# Side-chain swaps in a minibinder designed against the AbiEi antitoxin

The target was AbiEi, a bacterial transcriptional regulator and type IV antitoxin, or possibly one domain of it.

Target sequence: MDIMNSILRSKQTVFTFKEVNLLTDGQTSPALMYRRISYYIKKGALISLRRGVYAKDKNYDKFELGNKIFIPSYISFETVLAKAGVVFQFYGQIFIATYLTREIKIGDQLYSYKKIKNQVLERTDHPTGIEHRGTYSIATPERAFLDVVYLSKDYHFDNLSALNWEKVFEILPIYENKQMEERVKKYYEYYRENR

Starting binder sequence: MEKFKSLEELPKELLEFLKLFLMIIEFYIEEYKYADEEERKEIIKEIKEEFKEAMEEKGLEKYDVDSVFNIAAELIVEKFGLDDEDEEEFKNF

Predicted complex (target, then binder):
């Protein structure tokens, strides 16, 4: 199947070079594949968002892009919490957990990456609260809450009632952080006292 | 600015930085491997710009960027299976 047809039929809107090779079952040599990608970019049929990262068109999924700039990563923090009604503020940037702390801008979208230690970022032997929504990874509200508490000693959440506290405590042990556990317990006590 | 000639001379904070930097540029090297000569030069330029920016973000400007990048070039060649001609291009560009 032609490389461009494979890209257009995919549900993905953002692709790495390795992913394009997988779409063609590796039947096209990497050198020929790069030349074809370069040709389509020159013709405007494909967009280079960053070296090694391509989009079908300008309407690509911004969460999908954020998930592919640094790997592994997942959408988290205020991006998830605002959607879940845990915080009430508007944020223009997309917040992402990964192995480094960095801000980048692609097009008009700002991405804010925050470092999570590898043992928490890539934990596999415990419920993590990270969901895979077909084309990108995203935290549940409970995981996003915990990621914020992990990185911040004193954070204000507007609505703790939006969290499933059973899930919060189920996930919490993966951080292996006793001081964080005390902070989470204080938020839970506040929630219980101010319902 | 403090200069370095070999990996063994690097303080721990530069070693940690270089490990992180190699992860940052993986996608650049995937294109570099298959790009033509002119595009390879452009990619090297972009890698050097990224290196300088990342060092500034980490507050590492007290170290000589060019000498640290020359050591980074050796690590890039080793990690990504490049050759001596590639190393020369990284160091001379």
């Amino acid at each position: 199947m032609d490389i461009m047809n494979s890209i257009l039929r995919s549900k993905q809107t953002v692709f790495t070079f390795k992913e394009v090779n997988l779409l063609t079952d590796g039947q096209t040599s990497p050198a020929l594949m790069y030349r074809r990608i370069s040709y389509y970019i020159k013709k405007g049929a494909l967009i280079s968002l960053r070296r090694g990262v391509y989009a079908k068109d300008k309407n690509y999924d911004k969460f999908e892009l954020g998930n592919k700039i640094f790997i592994p990563s997942y959408i988290s923090f205020e991006t998830v919490l605002a959607k879940a009604g845990v915080v009430f503020q508007f944020y223009g940037q997309i917040f992402i957990a990964t192995y480094l702390t960095r801000e980048i801008k692609i097009g008009d979208q700002l991405y804010s990456y925050k470092k999570i230690k590898n043992q928490v970022l890539e934990r596999t032997d415990h419920p993590t609260g990270i969901e895979h929504r077909g084309t990108y990874s995203i935290a549940t509200p409970e995981r996003a809450f915990l990621d914020v508490v992990y990185l911040s000693k004193d954070y204000h959440f507007d609505n703790l009632s939006a969290l499933n506290w059973e899930k919060v405590f189920e996930i919490l042990p993966i951080y292996e952080n006793k001081q964080m556990e005390e902070r989470v317990k204080k938020y839970y006590e506040y929630y219980r006292e101010n319902r | 600015m403090e200069k370095f000639k070999s990996l063994e001379e690097l303080p721990k904070e530069l070693l940690e930085f270089l490990k992180l930097f190699l992860m940052i540029i993986e996608f650049y090297i995937e294109e570099y491997k298959y790009a033509d000569e002119e595009e390879r030069k452009e990619i090297i330029k972009e890698i050097k710009e990224e290196f300088k920016e990342a060092m500034e973000e980490k507050g590492l400007e007290k170290y000589d960027v060019d000498s640290v990048f020359n050591i980074a070039a050796e690590l890039i060649v080793e990690k990504f299976g490049l050759d001596d001609e590639d190393e020369e291009e990284f160091k001379n560009f």

All structures and effects on binding described here were computed, and none was measured.

(1) The first variant carried p.Lys58Asn in the binder's second helix, where the lysine had made no consistent contact with the target. Against the starting design, the predicted advantage in binding went to the variant, which became the current lead. Asn58 lay against target Thr101 and hydrogen-bonded to its backbone. Elsewhere, binder Ile24 reached target Tyr99, binder Tyr28 gained a hydrogen bond to target Arg50, and binder Glu30 gave up its salt bridge with target Lys18 while meeting target Phe17. A short, neutral amide probably suited the exposed backbone better than a long, positively charged side chain close to target Arg102.

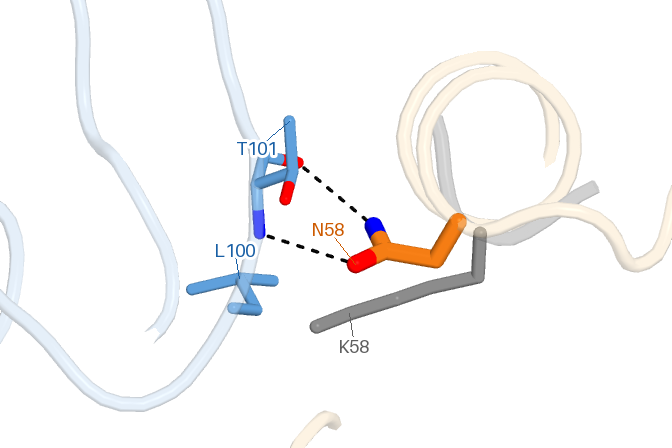
The p.Lys58Asn site beside target Leu100 and Thr101, with the old binder laid onto the new pose, the old side chain in gray, the new one in orange and target residues in blue. Each close-up shows one of several predicted models, with close polar atoms joined by dashes; a bond that most other predictions lack is treated as absent in the text.

(2) The swap p.Glu50Tyr replaced a second-helix glutamate that had formed salt bridges with target Arg50 and Arg102. With this swap, binding was expected to be much poorer, and the current lead was kept. The variant could not be placed reliably on the target, so no new contacts could be assigned. Glutamate probably had both the charge and the shape to link the two arginines, whereas a bulky, neutral ring had neither.

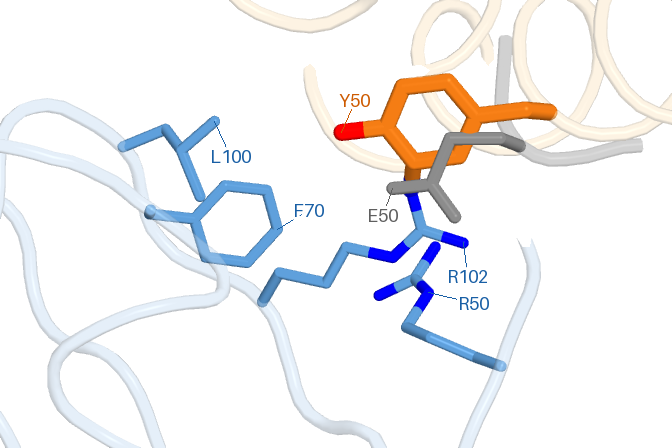
The p.Glu50Tyr site with target Arg50, Phe70, Leu100 and Arg102.

(3) This variant combined p.Tyr34Phe and p.Glu50Leu. Binder Tyr34, at the end of the first helix, had rested against target Phe17, Pro30, Ala31 and Tyr34, while binder Glu50 had bridged target Arg50 and Arg102. Modeling suggested that the binder lost much of its affinity, and neither swap was retained. No dependable binding arrangement emerged. Phenylalanine preserved the ring and removed only a hydroxyl, whereas leucine removed a charge. The latter was the likelier cause in view of variant 2, but the two effects were not separated.

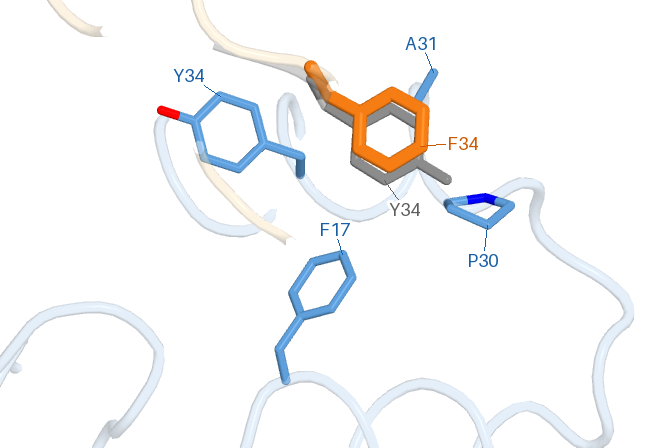
The binder's p.Tyr34Phe site with target Phe17, Pro30, Ala31 and Tyr34.

(4) The swaps p.Glu39Lys and p.Glu46Gln altered two second-helix glutamates that had each formed a salt bridge with target Arg51. Binder Glu39 had also hydrogen-bonded to target Tyr34. The pair was likely a major setback for predicted binding and was dropped. The modeled position of the binder became uncertain. Reversing one charge and neutralizing the other presumably made the surface around target Arg51 far less attractive to it, although the share of each swap was unknown.

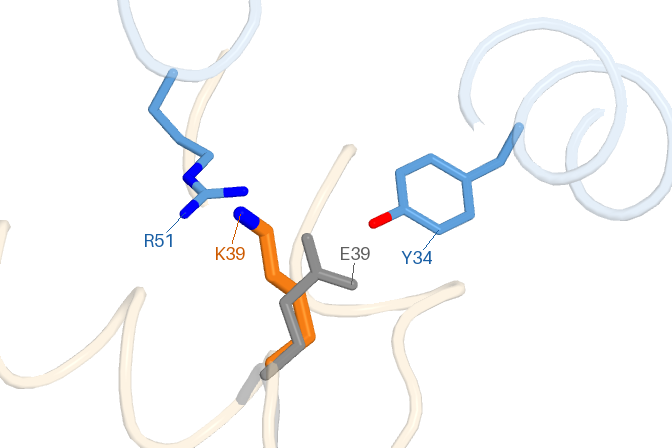
The p.Glu39Lys site with target Tyr34 and Arg51, with the variant laid onto the earlier design's pose.

(5) Two first-helix positions were changed by p.Ile24Leu and p.Tyr28Phe. Binder Ile24 had touched target Phe70, Tyr99 and Leu100, and binder Tyr28 had lain against target Arg51 and hydrogen-bonded to target Arg50. The computed verdict for binding was improvement, and both swaps entered the current lead. Leu24 kept the contact with target Phe70 and made a backbone hydrogen bond to target Tyr99, while Phe28 lay against both arginines. Binder Phe17 and Leu20 gained contacts with target Leu100, and binder Phe27 moved from target Val53 to Ile71. The helix may have settled more comfortably, as leucine favors helices and an aromatic ring can pack along arginine without a hydroxyl. Neither swap could be credited individually.

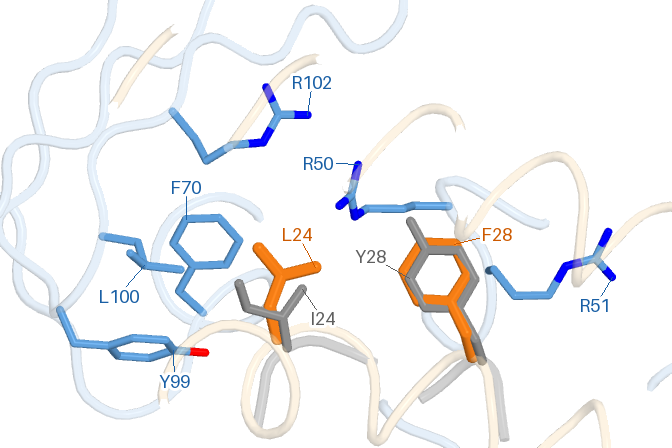
The p.Ile24Leu and p.Tyr28Phe sites with target Arg50, Arg51, Phe70, Tyr99, Leu100 and Arg102.

(6) The swap p.Phe27His changed a first-helix ring that had touched target Thr16 and Ile71. The resulting binder was a stronger predicted hit than the current lead and replaced it. His27 contacted target Thr16, Gly52 and Val53 and hydrogen-bonded to the backbone of target Lys68. A less bulky, largely uncharged side chain may have fitted more easily beside the target's Gly52 loop, with the hydrogen bond as a possible extra benefit.

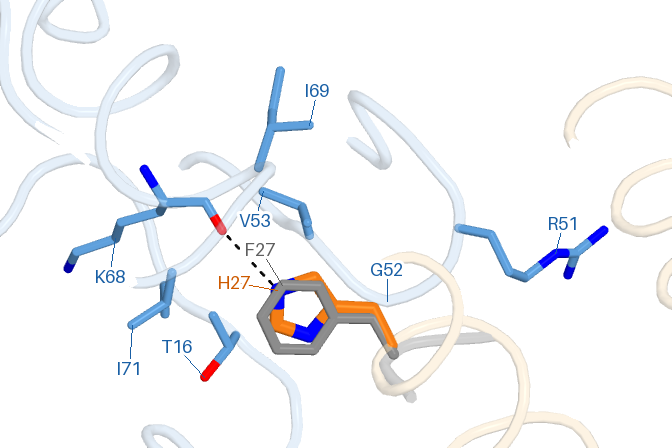
The p.Phe27His site with target Thr16, Gly52, Val53, Lys68 and Ile71.

(7) The swaps p.Glu46Met and p.Glu53Arg were made together in the second helix. Binder Glu46 had lain against target Arg51 and formed a salt bridge with it, and binder Glu53 had paired with target Arg102. In predicted binding, the advantage went to the current lead by a wide margin, and it was kept. No trustworthy complex was obtained for the variant. Methionine could not replace the first salt bridge, and arginine brought a like charge toward target Arg102. Either change, or both, could have been responsible.

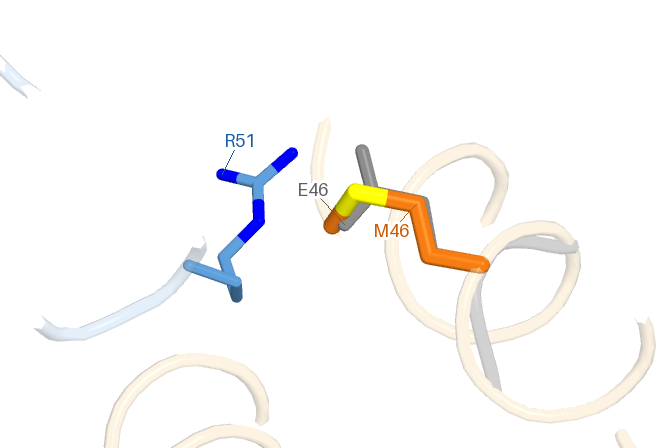
The p.Glu46Met site with target Arg51, with the variant laid onto the earlier design's pose.

(8) The swap p.Leu24Met replaced a leucine that, in the current lead, had touched target Phe70 and Arg102 and made a backbone hydrogen bond to target Tyr99. Binding was expected to be comparable, and leucine was retained. Met24 reproduced all of these contacts. The site apparently accepted hydrophobic side chains of differing shape, and the backbone bond did not require leucine.

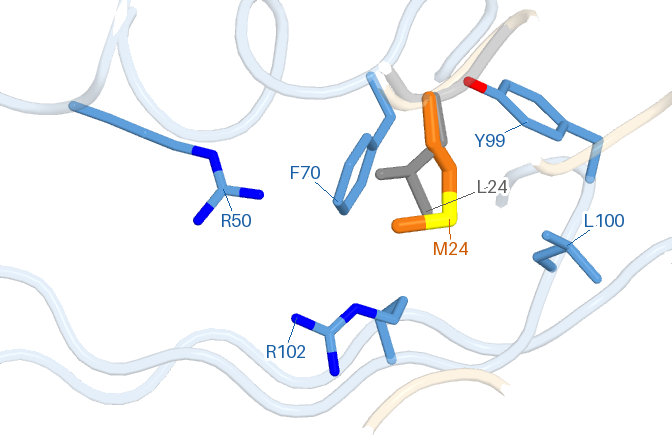
The p.Leu24Met site with target Phe70, Tyr99, Leu100 and Arg102.

(9) This variant carried p.His27Asp and p.Tyr34Ser. Binder His27 had contacted target Thr16, Gly52, Val53 and the Lys68 backbone, and binder Tyr34 had covered target Phe17, Pro30, Ala31 and Tyr34. Modeling suggested a large loss of affinity, and the variant was set aside. Its placement was too uncertain for contacts to be read. Serine was probably too small to cover the target's nonpolar patch, and aspartate may have buried a charge without a partner, but neither explanation was tested alone.

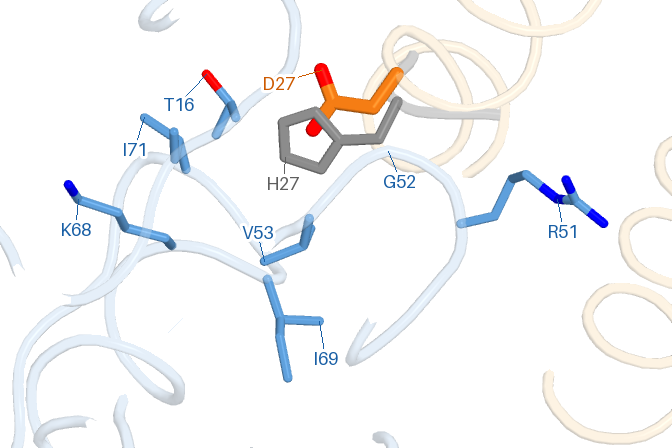
The p.His27Asp site with target Thr16, Gly52, Val53 and Lys68, with the variant laid onto the earlier design's pose.

(10) The swap p.Glu31Trp removed a first-helix glutamate that had lain against target Tyr34, Arg51 and Gly52. It had also formed a salt bridge with target Arg51 and hydrogen bonds to target Tyr54 and the Gly52 backbone. The swap was likely a setback for modeled binding and was not carried forward. Trp31 touched target Phe17, Tyr34, Ile37, Arg51 and Tyr54 but made none of the polar bonds. Binder Leu24 also lost its backbone bond to target Tyr99, and binder Tyr34 lost contact with target Phe17. Broader packing apparently did not compensate for the loss of a well-matched polar network.

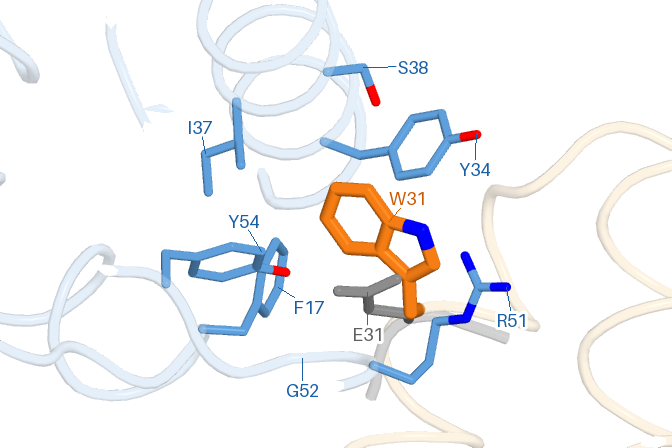
The p.Glu31Trp site with target Phe17, Tyr34, Ile37, Arg51, Gly52 and Tyr54.

(11) The swap p.Glu53Asp shortened a second-helix side chain that had formed a salt bridge with target Arg102. The computed verdict for binding was essentially no change, and the current lead kept its glutamate. Asp53 only grazed the arginine. This salt bridge therefore seemed dispensable, perhaps because the negative charge remained nearby and binder Glu50 and Glu57 could also pair with target Arg102.

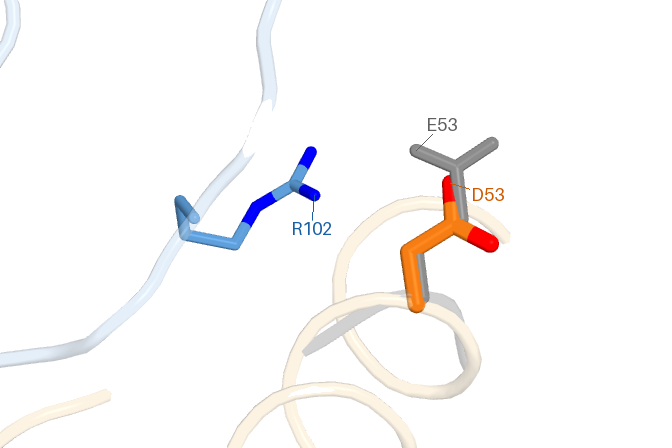
The p.Glu53Asp site with target Arg102.

(12) The swaps p.Ile43Trp and p.Glu50Asp were combined in the second helix. Binder Ile43 had rested against target Arg51, and binder Glu50 had bridged target Arg50 and Arg102. This binder was a much weaker predicted hit than the current lead and was discarded. Trp43 still touched target Arg51, and Asp50 kept both salt bridges, so the local contacts did not explain the result. In the first helix, however, binder Leu24 lost target Arg102, binder His27 exchanged target Thr16 and Gly52 for Ile71, and binder Phe28 gained target Gly52 and Val53. The larger ring, the shorter acid or both may have shifted the binder into a poorer fit.

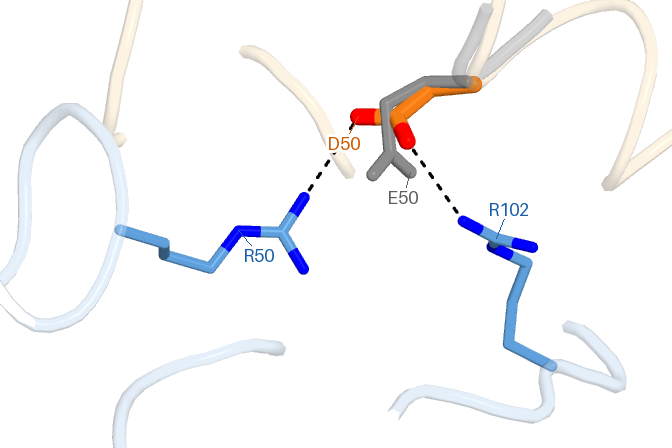
The p.Glu50Asp site with target Arg50 and Arg102.

(13) The single swap p.Glu46Tyr replaced a glutamate that had both packed against target Arg51 and formed a salt bridge with it. The predicted advantage in binding lay heavily with the current lead, which was retained. The variant had no well-defined position on the target. Unlike variants 4 and 7, this one isolated position 46. Since all three lacked its carboxylate, a need for negative charge beside target Arg51 was the simplest inference, although the bulk of tyrosine may have contributed.

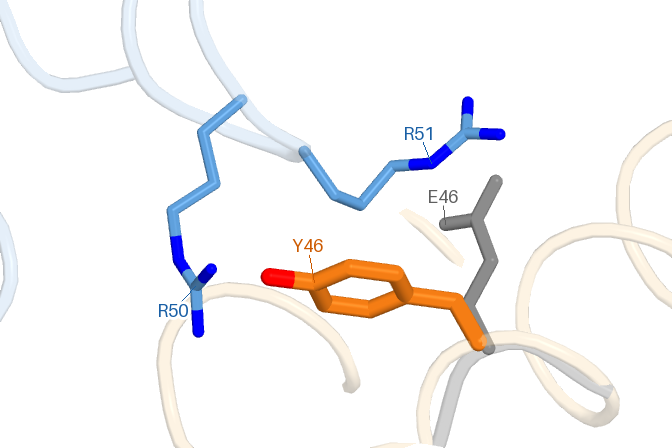
The p.Glu46Tyr site with target Arg50 and Arg51, with the variant laid onto the earlier design's pose.

(14) This variant carried p.Leu20Ala and p.His27Pro in the first helix. Binder Leu20 had touched target Tyr99 and Leu100, and binder His27 had contacted target Thr16, Gly52 and Val53 and hydrogen-bonded to the Lys68 backbone. Binding was expected to be better, and both swaps were taken into the current lead. Ala20 kept both neighbors, whereas Pro27 touched only target Gly52. Binder Asn58 gained target Leu100, binder Leu24 lost its backbone bond to target Tyr99, and binder Glu57 lost contact with target Thr101. These contacts did not account for the gain, and proline usually disrupts a helix. Smaller side chains or a slight bend may have eased the fit, but neither swap was assessed alone.

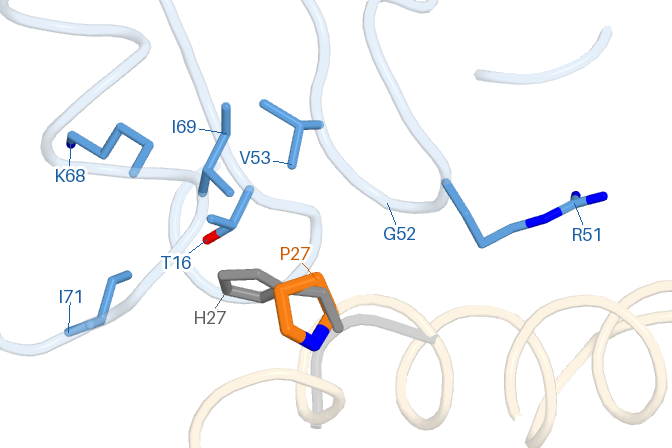
The p.His27Pro site with target Thr16, Gly52, Val53 and Lys68.

(15) The swaps p.Glu42Arg and p.Ile43Leu changed adjacent second-helix residues. Binder Glu42 had only brushed target Arg51, while binder Ile43 had packed against it. Modeling suggested that the binder lost much of its affinity, and the pair was not kept. No convincing binding geometry was found. A new positive charge near target Arg51 was a plausible cause, since repulsion does not require close contact. Altered packing at position 43 could not be excluded.

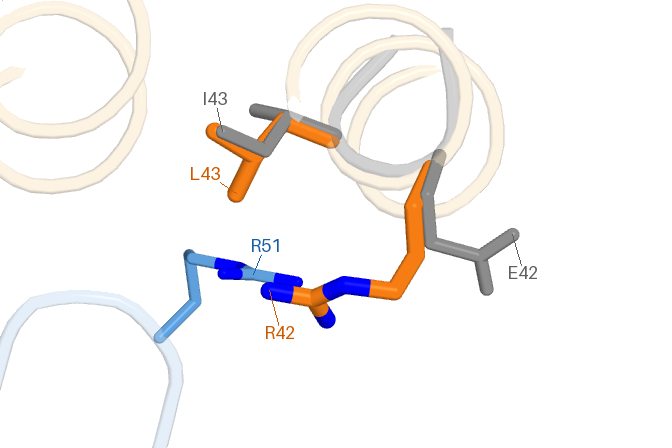
The p.Glu42Arg and p.Ile43Leu sites with target Arg51, with the variant laid onto the earlier design's pose.

(16) The swap p.Leu24Phe enlarged a first-helix side chain that had touched target Phe70 and Arg102. For predicted binding it was likely a wash, and the current lead was unchanged. Phe24 contacted target Phe70, Leu100 and Ile104 and restored the backbone hydrogen bond to target Tyr99, while binder Asn58 lost target Leu100. As with methionine, the site seemed to tolerate a different hydrophobic residue without rewarding it.

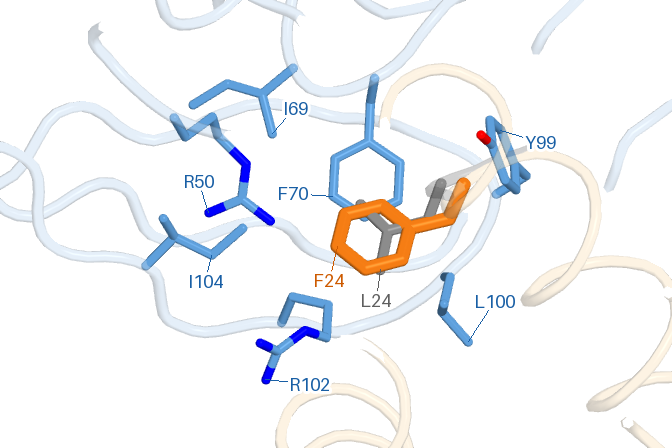
The p.Leu24Phe site with target Phe70, Tyr99, Leu100, Arg102 and Ile104.

The best design overall was variant 14, which differed from the start by p.Leu20Ala, p.Ile24Leu, p.Phe27Pro, p.Tyr28Phe and p.Lys58Asn. It was predicted to bind far better than the starting design, with a confidently modeled interface.

Final binder sequence: MEKFKSLEELPKELLEFLKAFLMLIEPFIEEYKYADEEERKEIIKEIKEEFKEAMEENGLEKYDVDSVFNIAAELIVEKFGLDDEDEEEFKNF

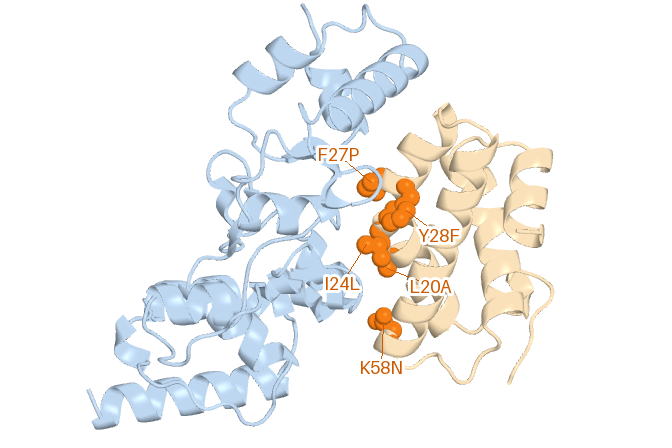
The whole final complex, with the target in pale blue, the binder in pale orange and the side chains that differ from the start as orange spheres.

Overall, the predictions favored an acidic binder face against the target's arginines. Binder Glu31, Glu39 and Glu46 surrounded target Arg51, Glu50 bridged target Arg50 and Arg102, and Glu53 and Glu57 also paired with target Arg102. Single swaps supported keeping glutamate at positions 31, 46 and 50, while position 53 accepted aspartate. At position 58, the predictions favored a short, neutral amide able to bond to the backbone of target Thr101.

Around these polar contacts, the favored design placed alanine at position 20 against target Tyr99 and Leu100, and a hydrophobic residue at position 24 against target Phe70, where leucine, methionine and phenylalanine were comparable. Position 27 appeared to prefer an uncharged residue smaller than phenylalanine. Binder Phe28 and Ile43 packed along target Arg51, and binder Tyr34 covered the patch around target Phe17 and Pro30, although these were only changed in pairs. The predictions argued against replacing the key glutamates with bulky neutral residues and, on the evidence of paired swaps alone, against adding positive charge near target Arg51 or Arg102.